Designing a nanobody against MqsR

An isoleucine in a loop of the mRNA interferase MqsR, from Gammaproteobacteria, offers a greasy handhold in a site rich in arginine and lysine. The starting nanobody surrounds it with framework side chains, while its binding loops CDR2 and CDR3 reach across the target's strands and loops. Computation, not measurement, supplies every structure here and decides whether a substitution strengthens binding, weakens it or leaves it alone.

Target sequence: MAEYRLEDVRKAAQQLNIEYRGRKVQRDAANLGYEICDVADCLCQLTERDFKKTHYRAIGPPDDEYICRYTKVVFDKERVDELYVKFSLIDNYLVVELASFHLPQF

Starting binder: EVQLVESGGGLVQPGGSLRLSCAASGFTVSDHAMSWVRQAPGKGLEWIGRILILFGAYYNPSLKSLVTISRDNSKNTLYLQMNSLRAEDTATYYCARPNDDADGDSDNDYDGYYWGQGTTVTVSS

The predicted pose of the binder on its target:
């Protein structure tokens, strides 16, 4: 079903081996108040039930899409965010290349 | 203004080697993941590889033993080294950088990148 094993995604995230694919995804995460450690924690909490589909491209490896609910602490209070998360896992370096990280737009 | 200019293409004999260059302006090559892509005559795009910002390069598995991607930050230039060239490597070669406003949600490979004009490699006796 998913292209990448979540066990490997968690290993990469636990090491903070995460690279933003472009400036938009970096800005989107920052605008939600997510630092790299928050992004990593979200990736570690993904489950198979959050998986939606795999995106195949002519240019680059496939991306797995998840929609998940993540509890973020903001000013000592909990906030539950519904997040659209899309990424590839690069085996050579055990790194998550993050393509999307934002609220669902639909 | 972001610009990418590929060079170094030409005619090469089978078994030969060639290094392509991608001169960048309007941005620093080490600040962005950079890709090489090729298109053989009458064929679709084929991804060659990408060099990450914080990590090294990774490649299309079918090509990984034949190619090496590198950067020279002092020249703001991306390179593609190709070895053991064969006729099927005849193509136009492009470098690409993610667009600043590219939506990672899109499945359209063209809209999310800045592209160079390409440099043509012909492998022929």
């Amino acid at each position: 079903m998913a292209e990448y094993r979540l066990e490997d995604v968690r290993k990469a995230a636990q090491q903070l081996n995460i690279e933003y694919r472009g400036r938009k995804v970096q800005r989107d995460a920052a605008n939600l108040g997510y630092e790299i450690c928050d992004v990593a924690d979200c990736l570690c909490q993904l489950t198979e039930r959050d998986f939606k589909k795999t995106h195949y491209r002519a240019i680059g490896p496939p991306d797995d899409e998840y929609i998940c609910r993540y509890t973020k602490v903001v000013f000592d209070k909990e906030r539950v965010d519904e997040l659209y998360v899309k990424f590839s896992l690069i085996d050579n370096y055990l790194v998550v290349e993050l393509a999307s990280f934002h609220l669902p737009q639909f | 203004e972001v610009q990418l200019v590929e060079s170094g293409g030409g005619l090469v004999q089978p078994g030969g080697s060639l290094r392509l260059s991608c001169a960048a302006s309007g941005f620093t090559v080490s600040d962005h993941a950079m890709s090489w892509v090729r298109q053989a005559p009458g064929k679709g795009l084929e991804w060659i590889g990408r060099i990450l910002i914080l990590f090294g390069a990774y490649y299309n598995p079918s090509l990984k033993s034949l190619v090496t991607i590198s950067r020279d930050n002092s020249k703001n230039t991306l390179y593609l080294q190709m070895n053991s060239l064969r006729a099927e490597d005849t193509a136009t070669y492009y470098c690409a950088r993610p667009n600043d406003d590219a939506d990672g949600d899109s499945d359209n490979d063209y809209d999310g990148y800045y592209w160079g004009q390409g440099t043509t490699v012909t492998v022929s006796s």

Numbering runs sequentially along each chain, not by an antibody scheme. Residues of MqsR are marked as the target's, and all others are the binder's. Each trial is made from, and compared with, the best design so far.

Problem 1. What does L52->W in CDR2 do?

Solution. Predicted affinity decreases sharply. L52 rests against target E19, whereas the tryptophan variant cannot be placed reliably on the target. The large ring may simply not fit.

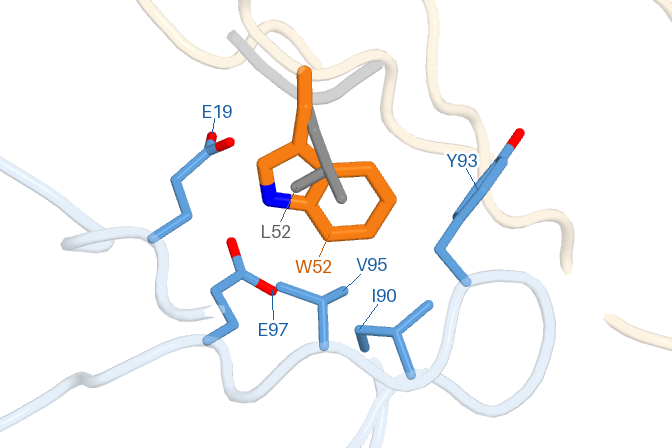
L52->W is overlaid on the earlier pose, with the old side chain gray, the new one orange and target E19, I90, Y93, V95 and E97 blue. Throughout, dashed lines are the polar contacts of just the one model drawn; the description keeps to bonds found in a majority of the models.

Problem 2. How do A57->V in CDR2 and S106->D in CDR3 fare?

Solution. There is a large decrease in predicted affinity. Backbone hydrogen bonds from A57 to target Y93 and from S106 to target R57 disappear. Valine finds no lasting partner, and aspartate only grazes target H55. Either substitution could be responsible.

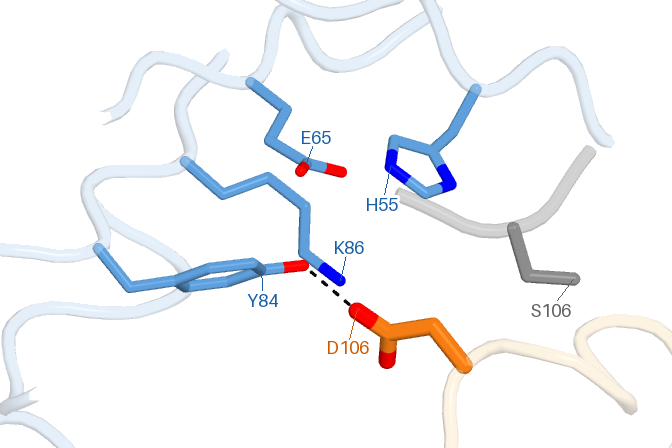
S106->D is shown with target H55, E65, Y84 and K86, the old binder overlaid on the new pose.

Problem 3. What follows from Y58->N in CDR2?

Solution. Predicted affinity decreases. Tyrosine lies against target P61 and I90 and hydrogen-bonds to target E97, but asparagine reaches only target I90. Losing the ring's broad packing surface is a likely cause.

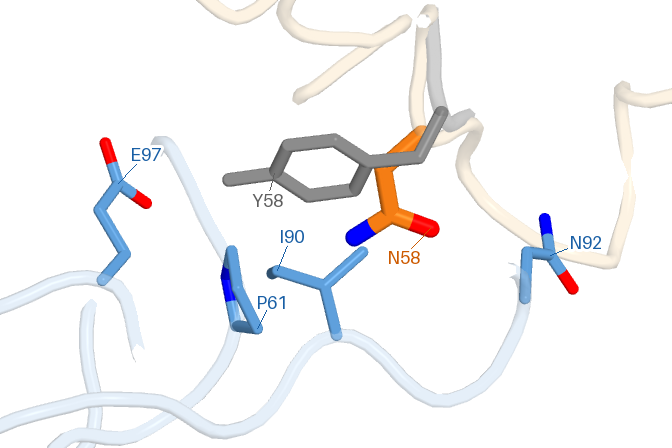
Y58->N appears with target P61, I90, N92 and E97.

Problem 4. What happens with I53->V in CDR2 and G104->D in CDR3?

Solution. Predicted affinity increases, and both substitutions are carried forward. V53 keeps the backbone hydrogen bond to target E19, though not the packing. Position 104 gives up a backbone bond to target R57 but gains a salt bridge to target K24 and hydrogen bonds to target S100 and H102. These plausibly outweigh repulsion from nearby target D28, although neither substitution is tested alone.

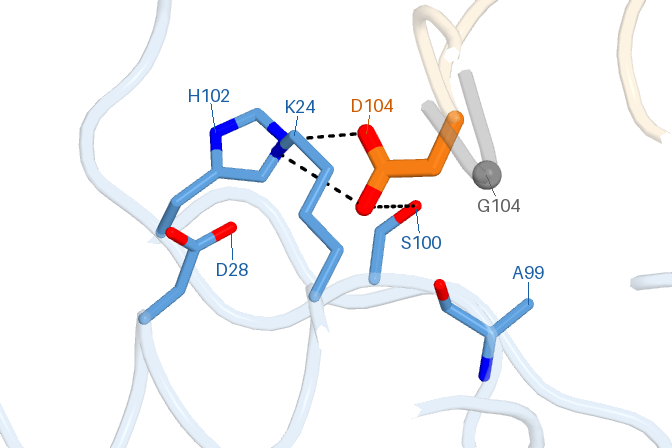
G104->D is drawn among target K24, D28, S100 and H102.

Problem 5. How do D105->M and D107->L in CDR3 compare?

Solution. Predicted affinity is about the same, and neither is kept. Methionine exchanges a hydrogen bond to target H102 for packing against target H102 and Q105. Leucine loses the hydrogen bond to target H55 but makes a backbone bond to target R57. Gains and losses may cancel.

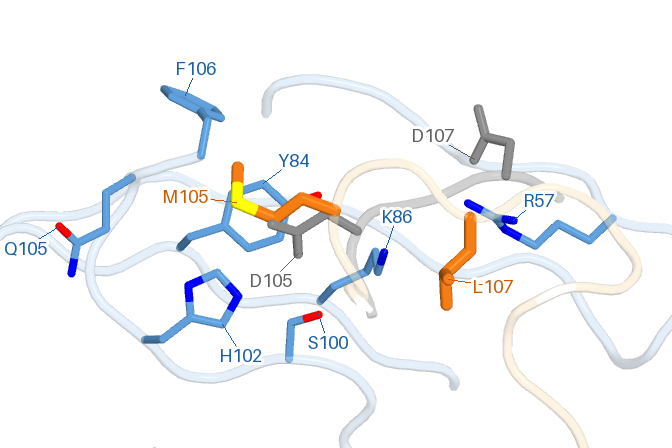
D105->M and D107->L appear with target R57, Y84, H102 and Q105.

Problem 6. What comes of F55->Q in CDR2 with S106->A in CDR3?

Solution. The pair greatly decreases predicted affinity. F55 covers target N17, E19, Y93 and V95. Glutamine retains only the packing against target V95, adding a backbone bond to target E19, and the binder shifts. A106 gains a backbone bond to target R57, so the missing aromatic ring is the likelier, though unproven, cause.

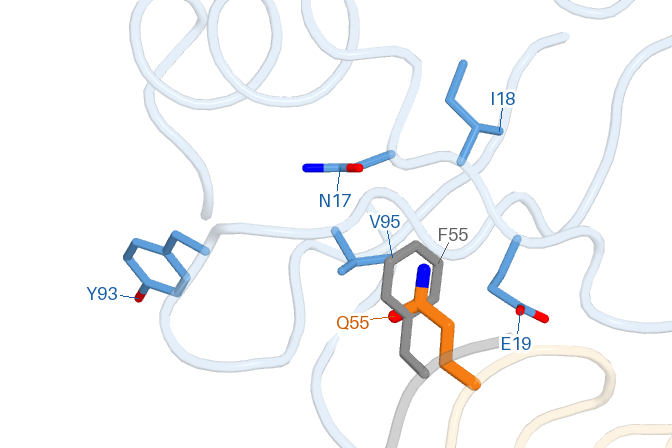
F55->Q is shown beside target N17, E19, Y93 and V95.

Problem 7. What do P98->V and D109->Y in CDR3 do?

Solution. Together they decrease predicted affinity. Position 98 only brushes target R21 either way. D109 hydrogen-bonds to the backbone of target A58 and nestles against target A58 and I59, while tyrosine makes no stable contact, perhaps being too bulky for that approach.

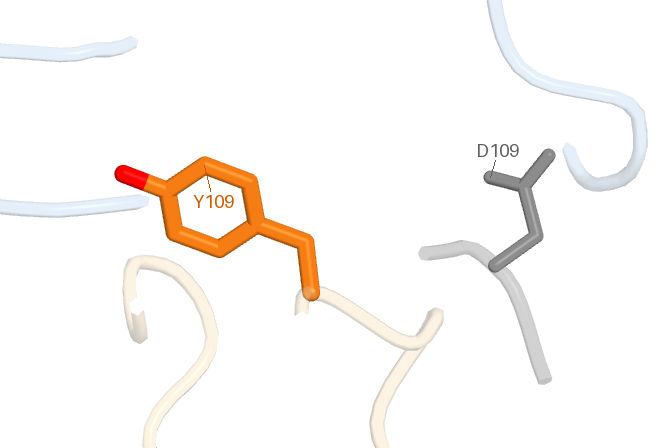
D109->Y is shown with the old binder overlaid on the new pose and no target residue near enough to draw.

Problem 8. How do H32->Y in CDR1 and L54->K in CDR2 fare?

Solution. Predicted affinity hardly moves, so the pair is dropped. Y32 still leans on target R23 and adds a hydrogen bond to it. K54 keeps the backbone bond to target E19 and adds a bond to the backbone of target I18. Such bonds may gain little because they replace bonds to water.

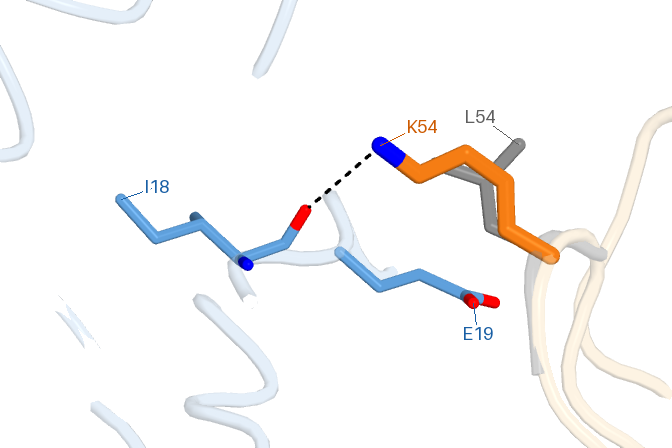
L54->K appears beside target I18 and E19.

Problem 9. What happens with Y58->F in CDR2 and D104->L in CDR3?

Solution. Predicted affinity increases, and both join the best design so far. F58 loses the hydrogen bond to target E97 but stays against target P61 and I90, suggesting that the ring matters more than the hydroxyl. L104 abandons the salt bridge to target K24, escapes the like charge of target D28 and settles against target R21. Elsewhere, D105 gains a salt bridge to target K86, W47 bonds to the backbone of target I59, and N108 makes a backbone bond to target R57. The credit cannot be divided between the substitutions.

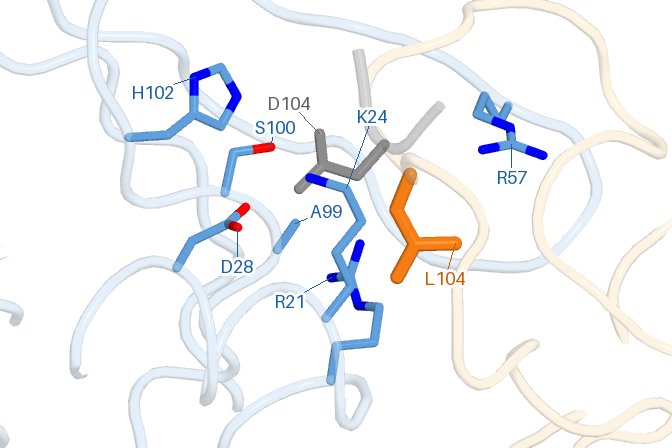
D104->L is drawn with target R21, K24, D28, A99 and S100.

Problem 10. What follows from A57->V in CDR2 with L104->F in CDR3?

Solution. The result is a decrease in predicted affinity. F104 preserves leucine's contacts and also reaches target A99 and R57. Valine again loses the backbone bond to target Y93, and F55 slips off that residue too, which points toward position 57 without isolating it.

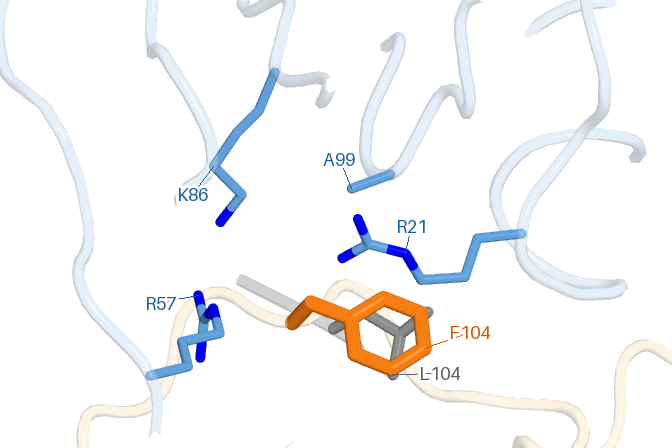
L104->F appears with target R21, R57, K86 and A99.

Problem 11. What does P98->I in CDR3 do?

Solution. Predicted affinity is essentially unchanged, and proline stays. Isoleucine makes fuller contact with target R21, but W47 and R50 lose their hydrogen bonds to the backbone of target I59, possibly offsetting the gain.

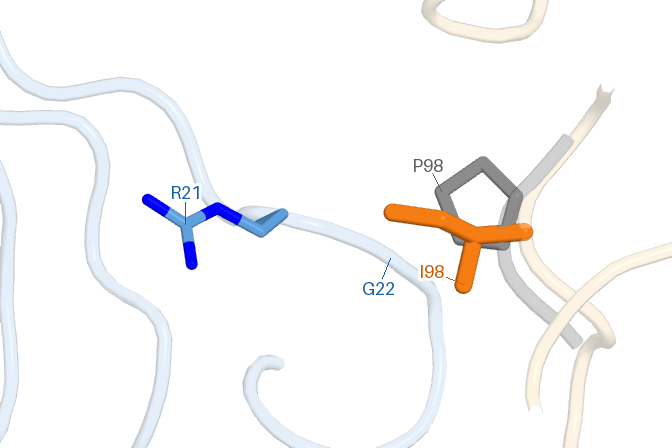
P98->I is shown beside target R21 and G22.

Problem 12. How do A57->F in CDR2 and D105->Q in CDR3 fare?

Solution. Predicted affinity decreases steeply. Like valine, F57 forfeits the backbone bond to target Y93. Neutral Q105 lies against target Y84 and Q105 but lacks aspartate's salt bridge to target K86 and its hydrogen bonds to target K86, S100 and H102. Both substitutions may contribute.

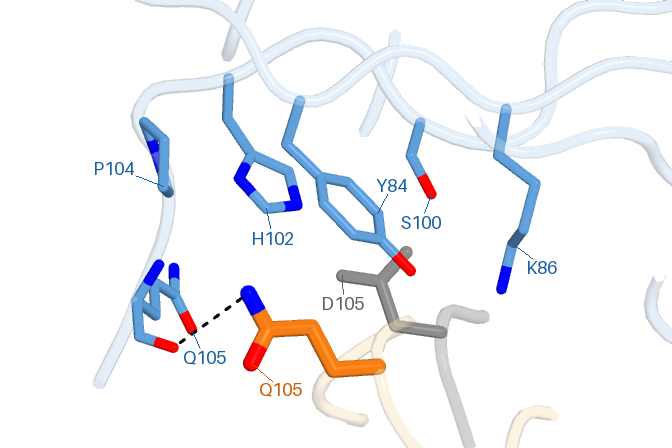
D105->Q is drawn among target Y84, K86, S100, H102 and Q105.

Problem 13. What comes of D109->G in CDR3?

Solution. This substitution decreases predicted affinity. D109 hydrogen-bonds to target R57 and A58, whereas glycine holds nothing steadily. W47 also loses its bonds to target A58 and I59, so aspartate probably helps seat this target loop against the framework.

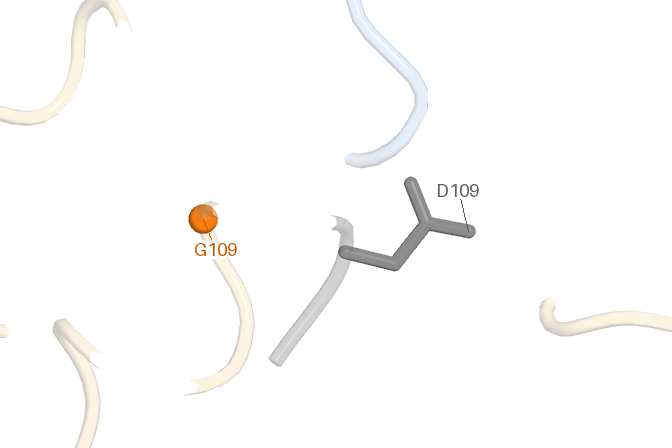
D109->G is shown with the old binder overlaid on the new pose and no target residue within drawing range.

Problem 14. What happens with D109->I and D111->I in CDR3?

Solution. Predicted affinity decreases. Both aspartates make backbone bonds to target R57, and D109 also bonds to target A58. In their place, I109 touches target R21 and I111 touches target I59. Greasy contact seems a poor exchange for the hydrogen bonds along this loop.

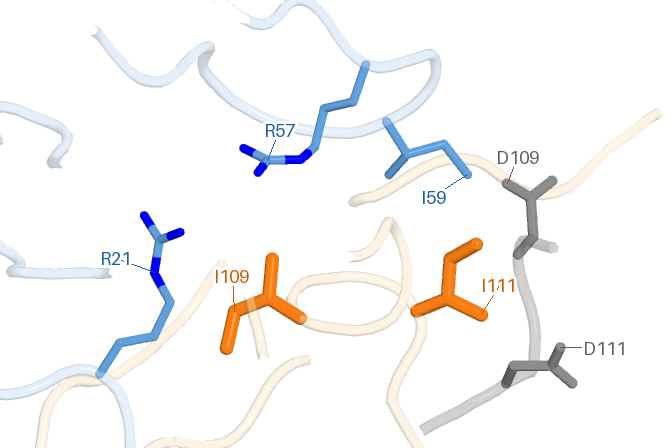
D109->I and D111->I appear with target R21, R57 and I59, the old binder overlaid on the new pose.

Problem 15. What does D100->E in CDR3 do?

Solution. Although the charge is conserved, predicted affinity decreases. D100 has a backbone hydrogen bond to target R27, while the longer glutamate merely skims target K24 and R27. Bonds to target R57 and I59 vanish elsewhere, suggesting that length here affects how the binder sits.

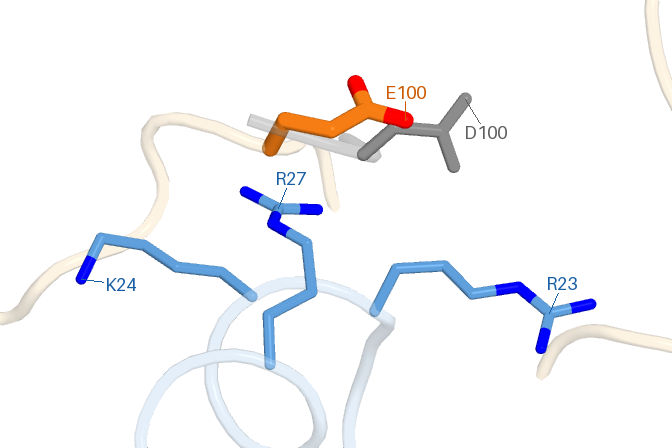
D100->E is shown beside target R23, K24 and R27.

Problem 16. How does D105->Y in CDR3 fare?

Solution. Predicted affinity decreases. Tyrosine makes only glancing contact with target K86, losing the salt bridge there and the hydrogen bonds to target S100 and H102. Methionine may have been tolerated earlier because it packed well, or because D104 was then present to bond with target H102.

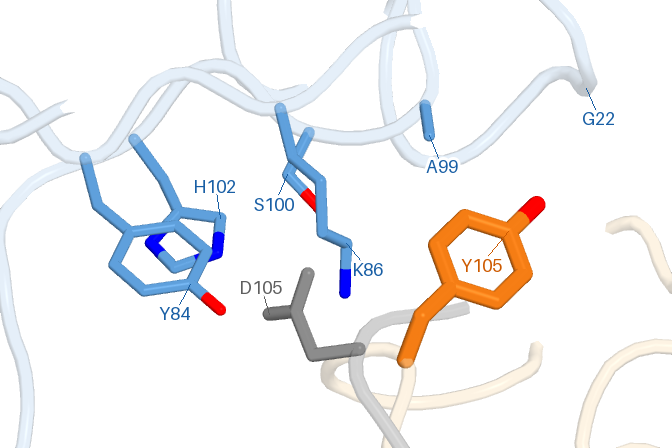
D105->Y appears with target Y84, K86, S100 and H102.

Problem 17. What follows from G56->P in CDR2 with D100->R in CDR3?

Solution. A large decrease in predicted affinity follows. Proline presses closer to target Y93 than glycine does, but F55 loses its contact there. Arginine drops the backbone bond to target R27 and brings positive charge against target R23. Repulsion, a stiffened CDR2 or both could be responsible.

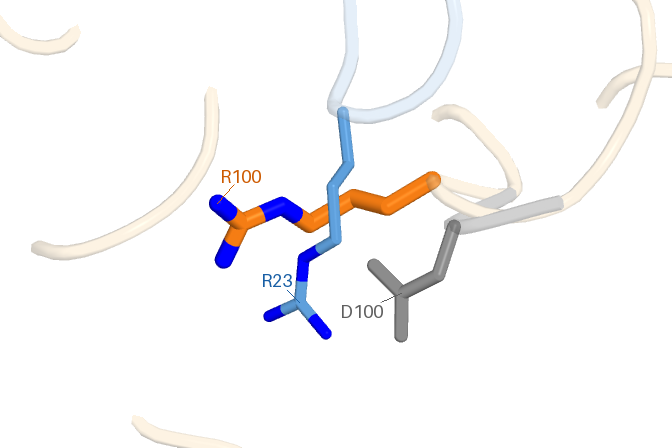
D100->R is drawn next to target R23.

Problem 18. What does N99->D in CDR3 do?

Solution. Predicted affinity increases, and the substitution is kept. Asparagine has no regular partner, and aspartate only just reaches target K24. P98 and D107 gain packing against target G22 and H55 respectively, while D105 loses its salt bridge. These contacts do not clearly explain the result, though added negative charge may suit the target's basic helix.

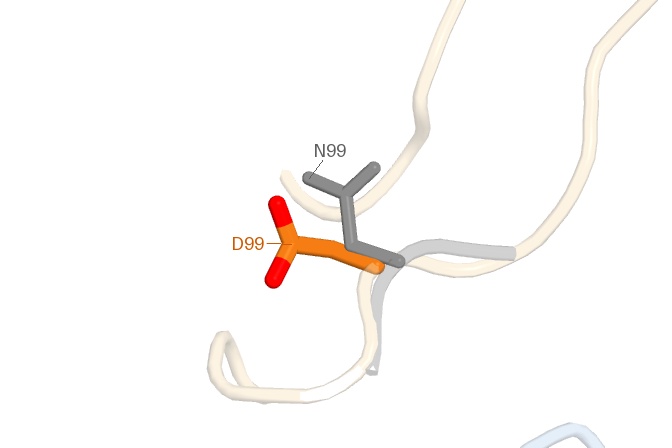
N99->D is shown with no target residue close enough to draw.

The best design overall carries I53->V, Y58->F, N99->D and G104->L, the last by way of aspartate. Its predicted affinity is far above that of the start, and its interface is modelled with confidence.

Final binder: EVQLVESGGGLVQPGGSLRLSCAASGFTVSDHAMSWVRQAPGKGLEWIGRILVLFGAFYNPSLKSLVTISRDNSKNTLYLQMNSLRAEDTATYYCARPDDDADLDSDNDYDGYYWGQGTTVTVSS

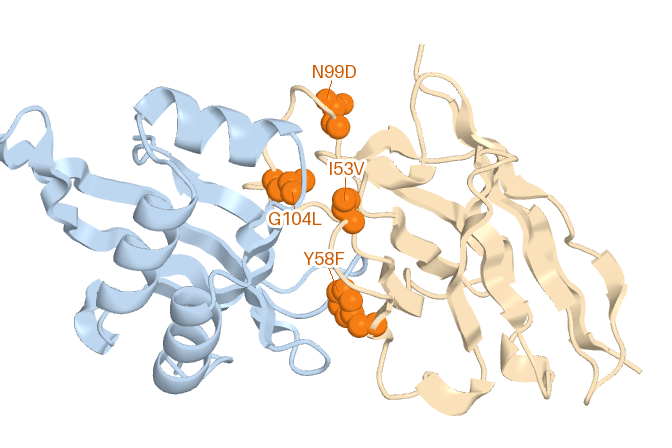
The whole final complex shows the target in pale blue, the binder in pale orange and the side chains that differ from the start as orange spheres.

The predictions favor a binder that holds the target loop from R57 to P61 by both packing and hydrogen bonds. Hydrophobic V37, W47, Y113 and W115 surround target I59, while D109 and its CDR3 neighbours bond to target R57 and A58. Every design that replaces D109 has lower predicted affinity.

In CDR2, they favor leucine over tryptophan at 52, backbone bonds from 53 and 54 to target E19, and aromatic rings at 55 and 58, the first against target Y93 and V95 and the second against target P61 and I90. Small residues at 56 and 57 look safest, although the evidence for positions 55 to 57 comes from paired substitutions.

In CDR3, they favor aspartates at 99 to 101 near the target's basic helix, leucine at 104 against target R21 (tested alongside F58), and aspartate at 105 for hydrogen bonds to target S100 and H102. They argue against a longer or positive side chain at 100, tyrosine at 105, and new contacts that come at the expense of those already made with target A58, I59 and Y93.